Minibinder design against an Actinomycetota cold-shock protein

The target was a cold-shock protein from Actinomycetota: MQATVFSHAPDSPTVVVTDDGLRLQAQPHVFAASGLRFVRPGQRVSITVEDGVVTRLWIVGIGDGETIG

The starting binder was: MSRIDELIQIFLEMGQNIANDMQQQQQQQPEQEQDQQIEGLSTIFTILVNNAPELSKEELKKIADEVIDIIKGHSKKFAKKLKKKFKKVLNQ

The predicted pose of the binder on its target:
């Protein structure tokens, strides 16, 4: 699903707002697994959510993990 | 707090978070990054509008103007783009 970054800081949870208006958190290890160096408030991200927490976070078309040559 | 009050608070805080980010970057943000932040705020405003049928357009405009005023203190150009986006959301 899509979400918008609410806040982000090094070694802190990344807080996002879903398109349903819910504030959810990605723990630092979840953000680290994205391969992103940082995100900023207002940036659009893709997430997966399990039991009310963000379990995966990425940006489509930027470092999405697909190998192209 | 009601669902609508929570969405209003999220929208206002997002505006403040973006303003703080602009100050920390010493206002050296590329225009592409500003456009991403404008889209993010516009998305949150759209969520508020879609979930607040009991608010009039005048009330929604007042809420949007609060965020525009916060941003205007840091960038008039950003605030001008944001105002255009919020007007489109209100007129959809």
């Amino acid at each position: 699903m899509q979400a918008t970054v609410f806040s982000h800081a090094p070694d802190s949870p990344t807080v996002v707002v879903t398109d349903d208006g819910l504030r959810l958190q990605a723990q630092p290890h979840v953000f680290a697994a994205s391969g992103l160096r940082f995100v900023r408030p207002g940036q659009r991200v893709s997430i997966t959510v399990e039991d009310g927490v963000v379990t995966r976070l990425w940006i489509v078309g930027i470092g999405d993990g697909e190998t192209i040559g | 707090m009601s669902r609508i009050d929570e969405l209003i608070q999220i929208f206002l805080e997002m505006g403040q978070n973006i303003a703080n980010d602009m100050q920390q970057q010493q206002q050296q943000q590329p225009e592409q990054e500003q456009d991403q932040q404008i889209e993010g705020l516009s998305t949150i405003f759209t969520i508020l509008v879609n979930n607040a049928p009991e608010l009039s357009k005048e009330e929604l405009k007042k809420i949007a103007d609060e965020v525009i005023d916060i941003i205007k203190g840091h960038s008039k150009k950003f605030a001008k783009k944001l105002k255009k986006k919020f007007k489109k959301v209100l007129n959809q």

All structures and outcomes here were computed predictions, and none was confirmed by experiment.

Round 1 swapped the binder's Arg3 to Thr, Ile10 to Val and Glu33 to Trp. Predicted binding was worse than that of the incumbent, the starting design. Val10 still touched target Phe6, Val17 and Arg23, but Thr3 lost a hydrogen bond to the target's Asp20 backbone. Trp33 lay against target Arg40 and Gln43 in place of a salt bridge to Arg40, probably a poor trade beside a charged side chain.

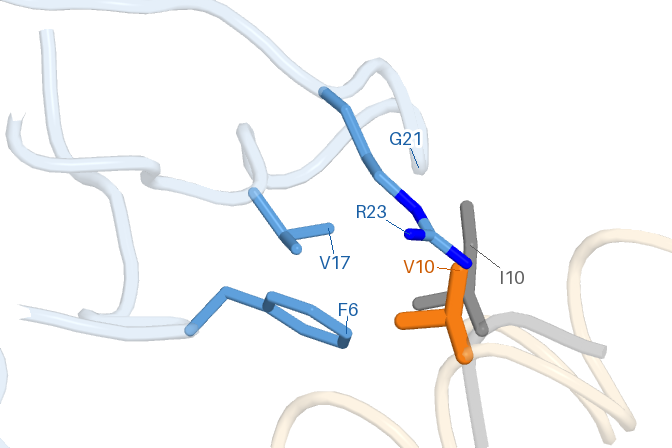
Ile10 to Val, with the old side chain gray, the new one orange, and target Phe6, Val17, Gly21 and Arg23 blue. These views use one predicted model apiece and draw its polar contacts as dashes; the discussion ignores those that don't recur across predictions.

Following Met14 to Val, Gln25 to Glu and Gly40 to Thr in round 2, the target was expected to be bound far worse than by the incumbent. Met14 had rested on target Val5 and Phe6, Gln25 had hydrogen-bonded to target Arg40, and Gly40 had grazed target Thr4 and Gly42. The variant could not be placed reliably, leaving the cause unclear.

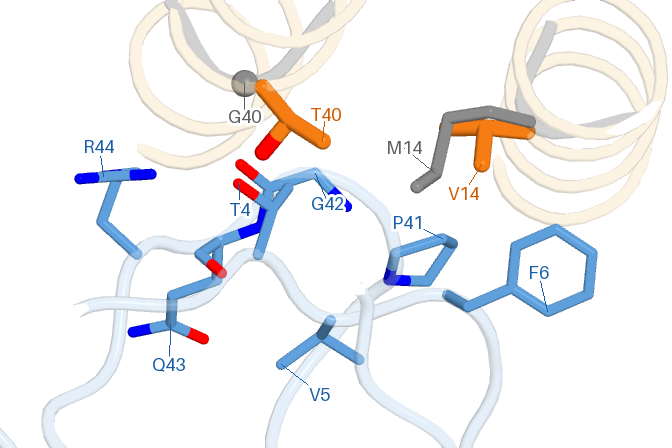
Met14 to Val and Gly40 to Thr, laid onto the incumbent's pose near target Thr4, Val5, Phe6 and Gly42.

Round 3 assessed Glu13 to Ser, Asn17 to Ser and Ile47 to Ala, and modelled binding was weaker than the incumbent's. Ser13 gave up a salt bridge to target Arg23. Ser17 kept the hydrogen bond to the target's Phe6 backbone but no longer reached its Pro41, and position 47 shifted from target Asp19 to Asp20. The smaller side chains probably covered the surface less well, despite new contacts elsewhere with target Arg44.

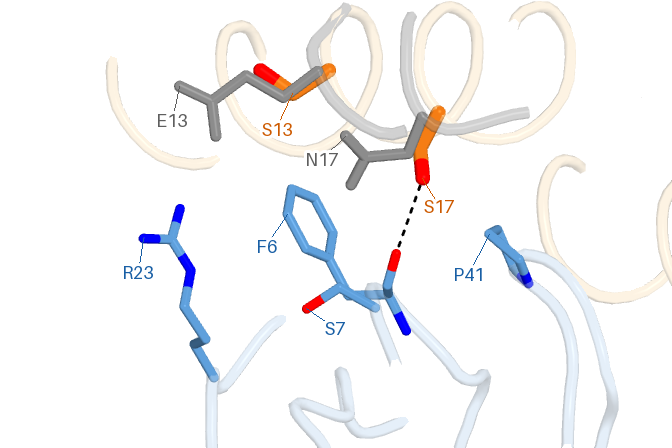
Asn17 to Ser and Glu13 to Ser, with target Phe6, Ser7, Arg23 and Pro41.

In round 4, Leu7 to Gln, Glu33 to Arg and Gln37 to Asp were predicted to make the design bind worse. Gln7 gained a hydrogen bond to the target's Gly21 backbone, while Asp37 lost one to its Pro41 backbone. Arg33 put a positive charge beside target Arg40, plausibly turning attraction into repulsion.

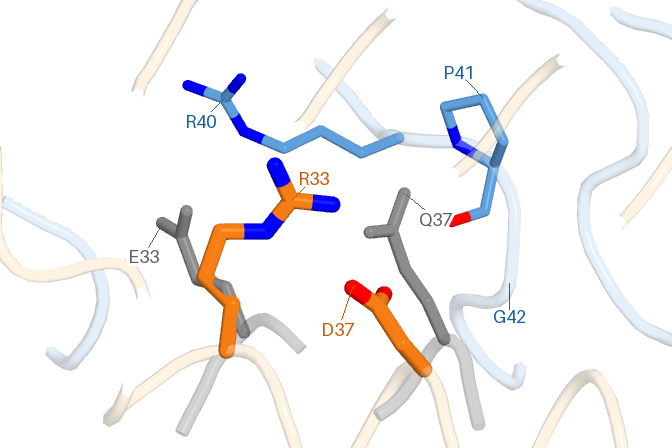
Gln37 to Asp and Glu33 to Arg, beside target Arg40, Pro41 and Gly42.

Round 5 tried Met1 to Ser, Gln29 to Val and Glu33 to Asp, and computed binding improved. Val29, in a binder loop, settled against target Arg40, which Gln29 had only brushed. Asp33 kept the salt bridge and also packed against that arginine, as did the binder's Gln37, while Ser1 made no lasting contact. A closer fit around Arg40 may explain the gain. All three swaps passed into the new incumbent.

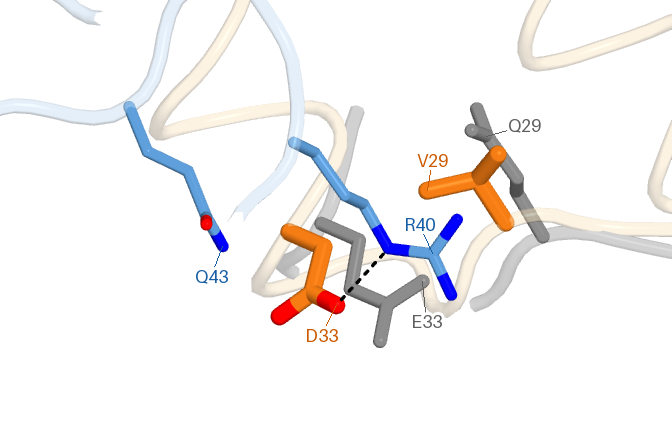
Glu33 to Asp and Gln29 to Val, with target Arg40 and Gln43.

With Asp21 to Asn, Asp33 to Glu and Val89 to Ile, the round 6 variant roughly kept its predicted affinity. Asn21 stayed on target Pro41 but lost its salt bridge to target Arg40, which the binder's Val29 also left. Glu33 still paired with that arginine, perhaps enough to compensate, and Ile89 lay outside the interface. The incumbent stayed.

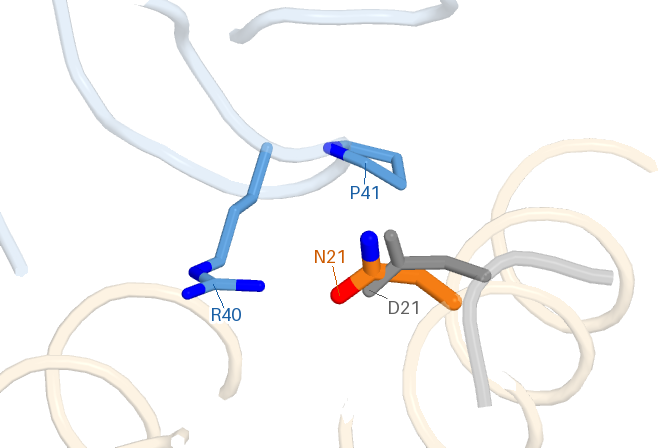
Asp21 to Asn, beside target Arg40 and Pro41.

Predicted binding after Asn17 to Ile, Ile18 to Val and Asp21 to Leu, in round 7, was far worse than the incumbent's. Ile17 could not hydrogen-bond to the target's Phe6 backbone, Leu21 lost the salt bridge to its Arg40, and Val18 scarcely reached its Pro41. This stretch of the binder's first helix seemed to need polar groups as well as packing.

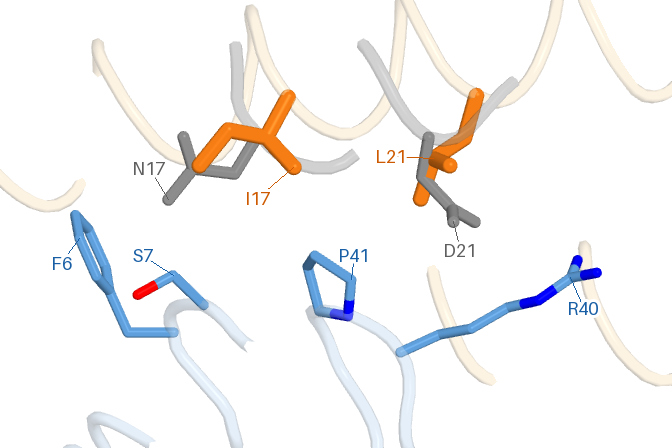
Asn17 to Ile and Asp21 to Leu, with target Phe6, Ser7, Arg40 and Pro41.

Following Met14 to Gln, Ile18 to Glu and Asp21 to Trp in round 8, the target was expected to be bound much less well. Gln14 exchanged packing on target Thr4 for a hydrogen bond to the target's Val5 backbone. Glu18 brought a charge against target Pro41 and Gly42, and Trp21 touched target Arg40 without the salt bridge. Burying polar groups where nonpolar ones had sat may have been costly.

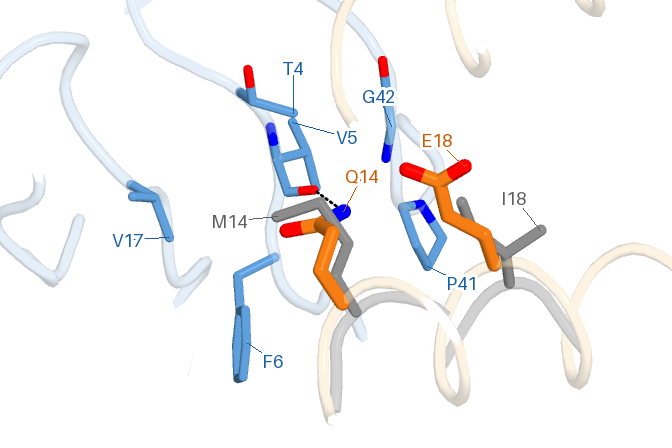
Met14 to Gln and Ile18 to Glu, near target Thr4, Val5, Phe6, Pro41 and Gly42.

Round 9 assessed Arg3 to Ala, Met14 to Glu and Asp33 to Asn, and modelled binding was far weaker than the incumbent's. No dependable arrangement of the complex emerged, so the new contacts were unknown. Possible causes were a charge where Met14 had covered target Thr4 and Phe6, and the removal of a charge facing target Arg40.

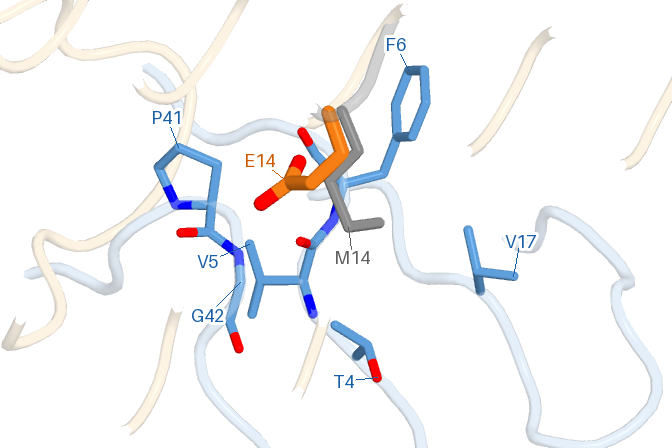
Met14 to Glu, laid onto the incumbent's pose near target Thr4, Val5, Phe6 and Val17.

In round 10, Ile10 to Leu, Glu13 to Trp and Asn17 to Thr were predicted to make the design bind far worse. Leu10 kept the same partners, and Trp13 stayed on target Phe6 without the salt bridge to target Arg23. Thr17 lost the hydrogen bond to the Phe6 backbone, suggesting that this position needed suitable geometry as well as polarity.

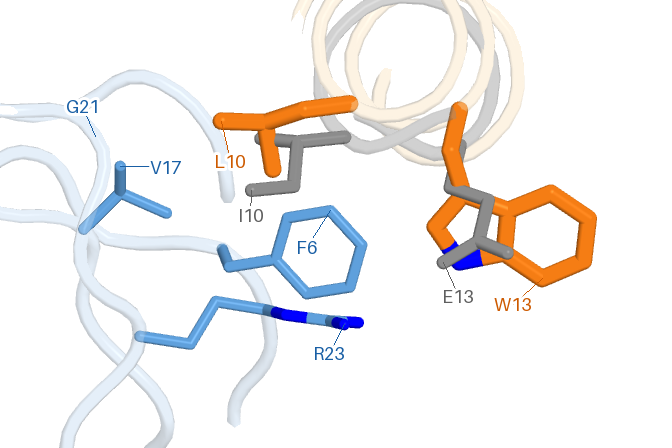
Ile10 to Leu and Glu13 to Trp, with target Phe6, Val17, Gly21 and Arg23.

Round 11 tried Gln36 to His, Gly40 to Tyr and Ile44 to Trp, and computed binding was severely impaired. His36 dropped a hydrogen bond to target Gln43. Tyr40 pressed on target Thr4 and Gly42, while Trp44 kept target Val17, left Thr4 and reached Asp19 and Gly21. The large rings may have stopped the binder's second helix from seating closely.

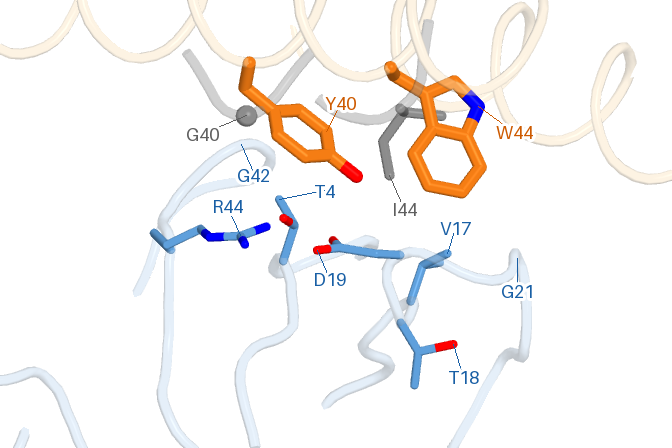
Ile44 to Trp and Gly40 to Tyr, near target Thr4, Val17, Asp19, Gly21 and Gly42.

With Ile18 to Ala, Pro30 to Val and Ile47 to Lys, the round 12 variant lost much of its predicted affinity. Ile18 had leaned on target Pro41 and Ile47 on target Asp19, while Pro30 had only skimmed target Arg40. Losing the isoleucines may have mattered, but the variant's placement was too uncertain to tell.

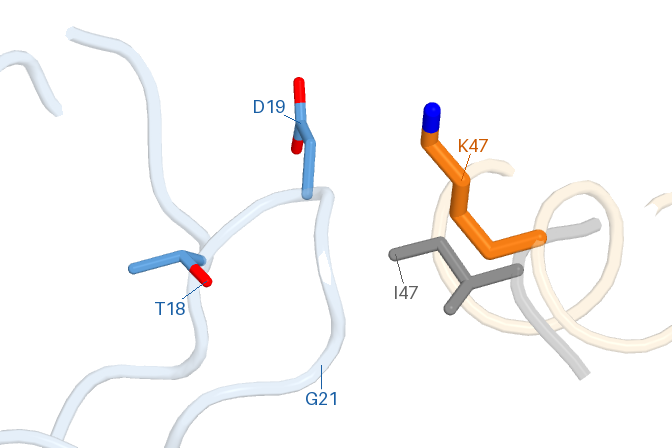
Ile47 to Lys, with target Thr18, Asp19 and Gly21.

Predicted binding after Ile10 to Val, Ile44 to Ala and Ile47 to Arg, in round 13, was far worse than the incumbent's. Val10 held target Val17 but let go of Phe6 and Arg23, and Ala44 no longer reached target Thr4 or Val17. Arg47 added hydrogen bonds to the target backbone at Thr18 and Asp19, which apparently could not make up for thinner nonpolar packing.

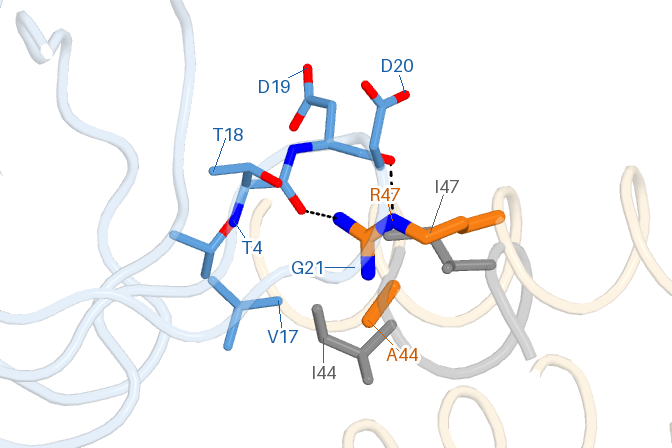
Ile47 to Arg and Ile44 to Ala, near target Thr4, Val17, Thr18 and Asp19.

Following Val29 to Thr, Asp33 to Gln and Thr43 to Leu in round 14, the target was expected to be bound about as well as by the incumbent, which was retained. Thr29 and Gln33 both hydrogen-bonded to target Arg40, perhaps standing in for the lost salt bridge. Leu43 lay against target Arg44, where Thr43 had made only glancing contact.

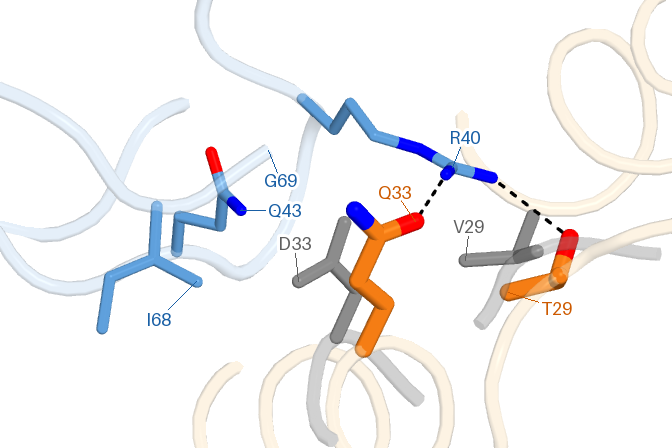
Asp33 to Gln and Val29 to Thr, beside target Arg40 and Gln43.

Round 15 assessed Arg3 to Met, Asn17 to Glu and Ile18 to Val, and modelled binding was far weaker than the incumbent's. Met3 lost contact with target Asp20, while Val18 still met target Pro41. Glu17 touched target Phe6, Ser7 and Pro41 but lacked the backbone hydrogen bond, a likely cost since a carboxylate cannot donate one as asparagine can.

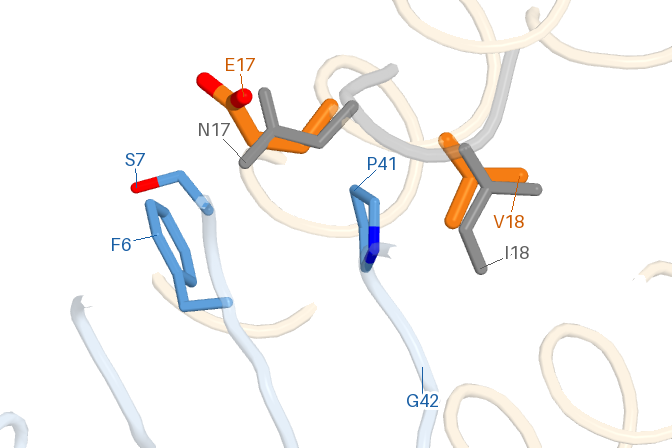
Asn17 to Glu and Ile18 to Val, with target Phe6, Ser7, Pro41 and Gly42.

In round 16, Lys80 to Arg, Lys84 to Arg and Lys88 to Arg were predicted to make little difference to binding. These positions on the binder's fourth helix kept their charge and had no stable contact with the target before or after. The swaps were not carried forward.

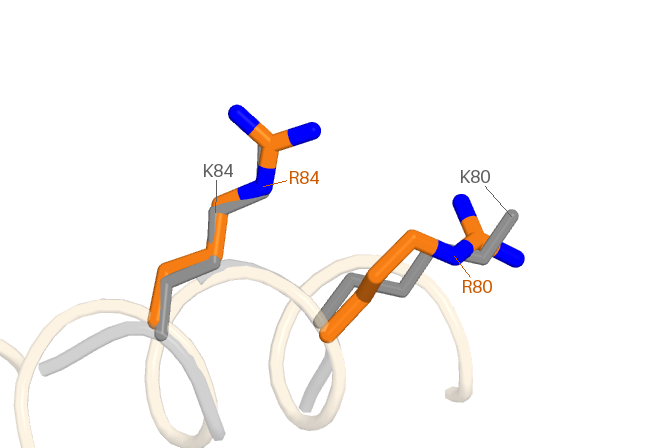
Lys80 to Arg and Lys84 to Arg, with no target residue near enough to draw.

Round 17 tried Glu13 to Arg, Gln25 to Glu and Asp33 to Glu, and computed binding was essentially unchanged. Arg13 stayed on target Phe6 without the salt bridge to target Arg23, suggesting that bridge was dispensable. Glu25 left target Arg40, while Glu33 remained paired with it. The incumbent stood.

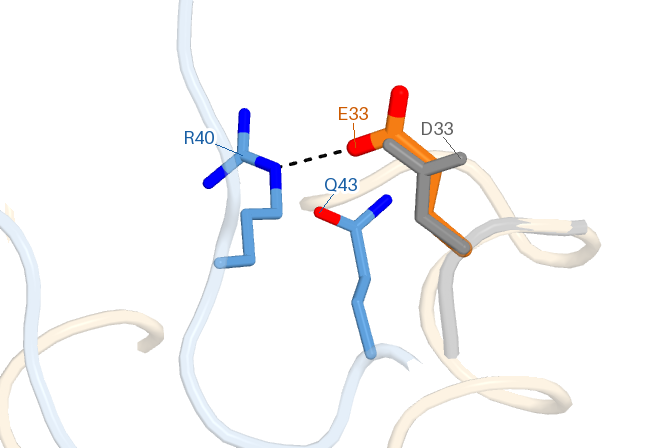
Asp33 to Glu, beside target Arg40 and Gln43.

With Arg3 to Phe, Gln25 to Asn and Ile47 to Leu, the round 18 variant gained predicted affinity and became the incumbent. Leu47 spread from target Asp19 onto Asp20 as well. Phe3 gave up the hydrogen bond to the Asp20 backbone, and Asn25 hardly reached target Arg40. Leucine may have fitted better, but contacts were also lost elsewhere, and the gain was not clearly explained.

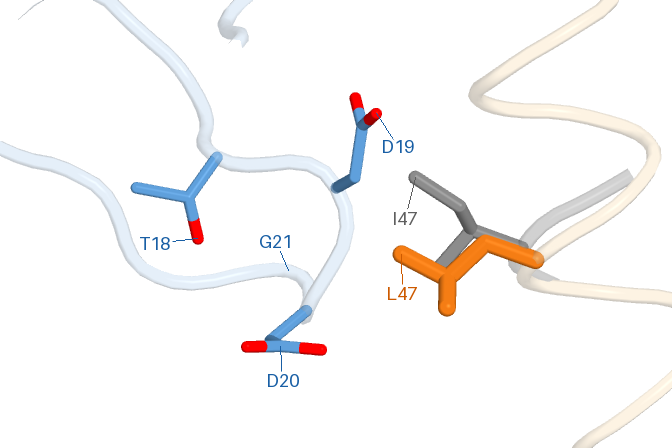
Ile47 to Leu, with target Thr18, Asp19, Asp20 and Gly21.

The best design overall combined the swaps of rounds 5 and 18: SSFIDELIQIFLEMGQNIANDMQQNQQQVPEQDQDQQIEGLSTIFTLLVNNAPELSKEELKKIADEVIDIIKGHSKKFAKKLKKKFKKVLNQ

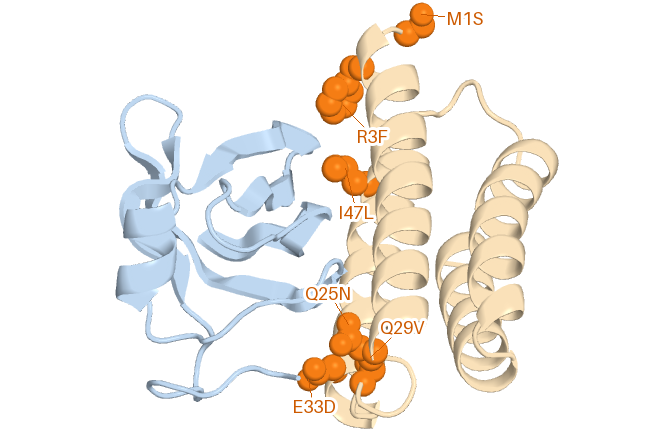
The final complex, with the target pale blue, the binder pale orange and side chains that differ from the start as orange spheres.

Because swaps always came in groups, the preferences at single positions were inferred. The predictions favored medium-sized nonpolar side chains over the target's strands: binder Ile10, Met14 and Ile44 against target Thr4, Phe6 and Val17. They also favored binder Ile18 on target Pro41, and Leu or Ile at binder position 47 beside target Asp19. Amides suited the exposed target backbone, with binder Asn17 bonding to Phe6 and binder Gln37 to Pro41. Around target Arg40, the preferred binder residues were Asp21, Val29 and Asp33, although Asn21, Thr29 and Glu33 or Gln33 were tolerated.

On the binder, the predictions disfavored losing the Asn17 hydrogen bond, shrinking the nonpolar residues or making them polar, and adding bulk at Gly40 or Ile44. They also went against designs with Leu or Trp at position 21, or with Trp or Arg at position 33, facing the target's Arg40.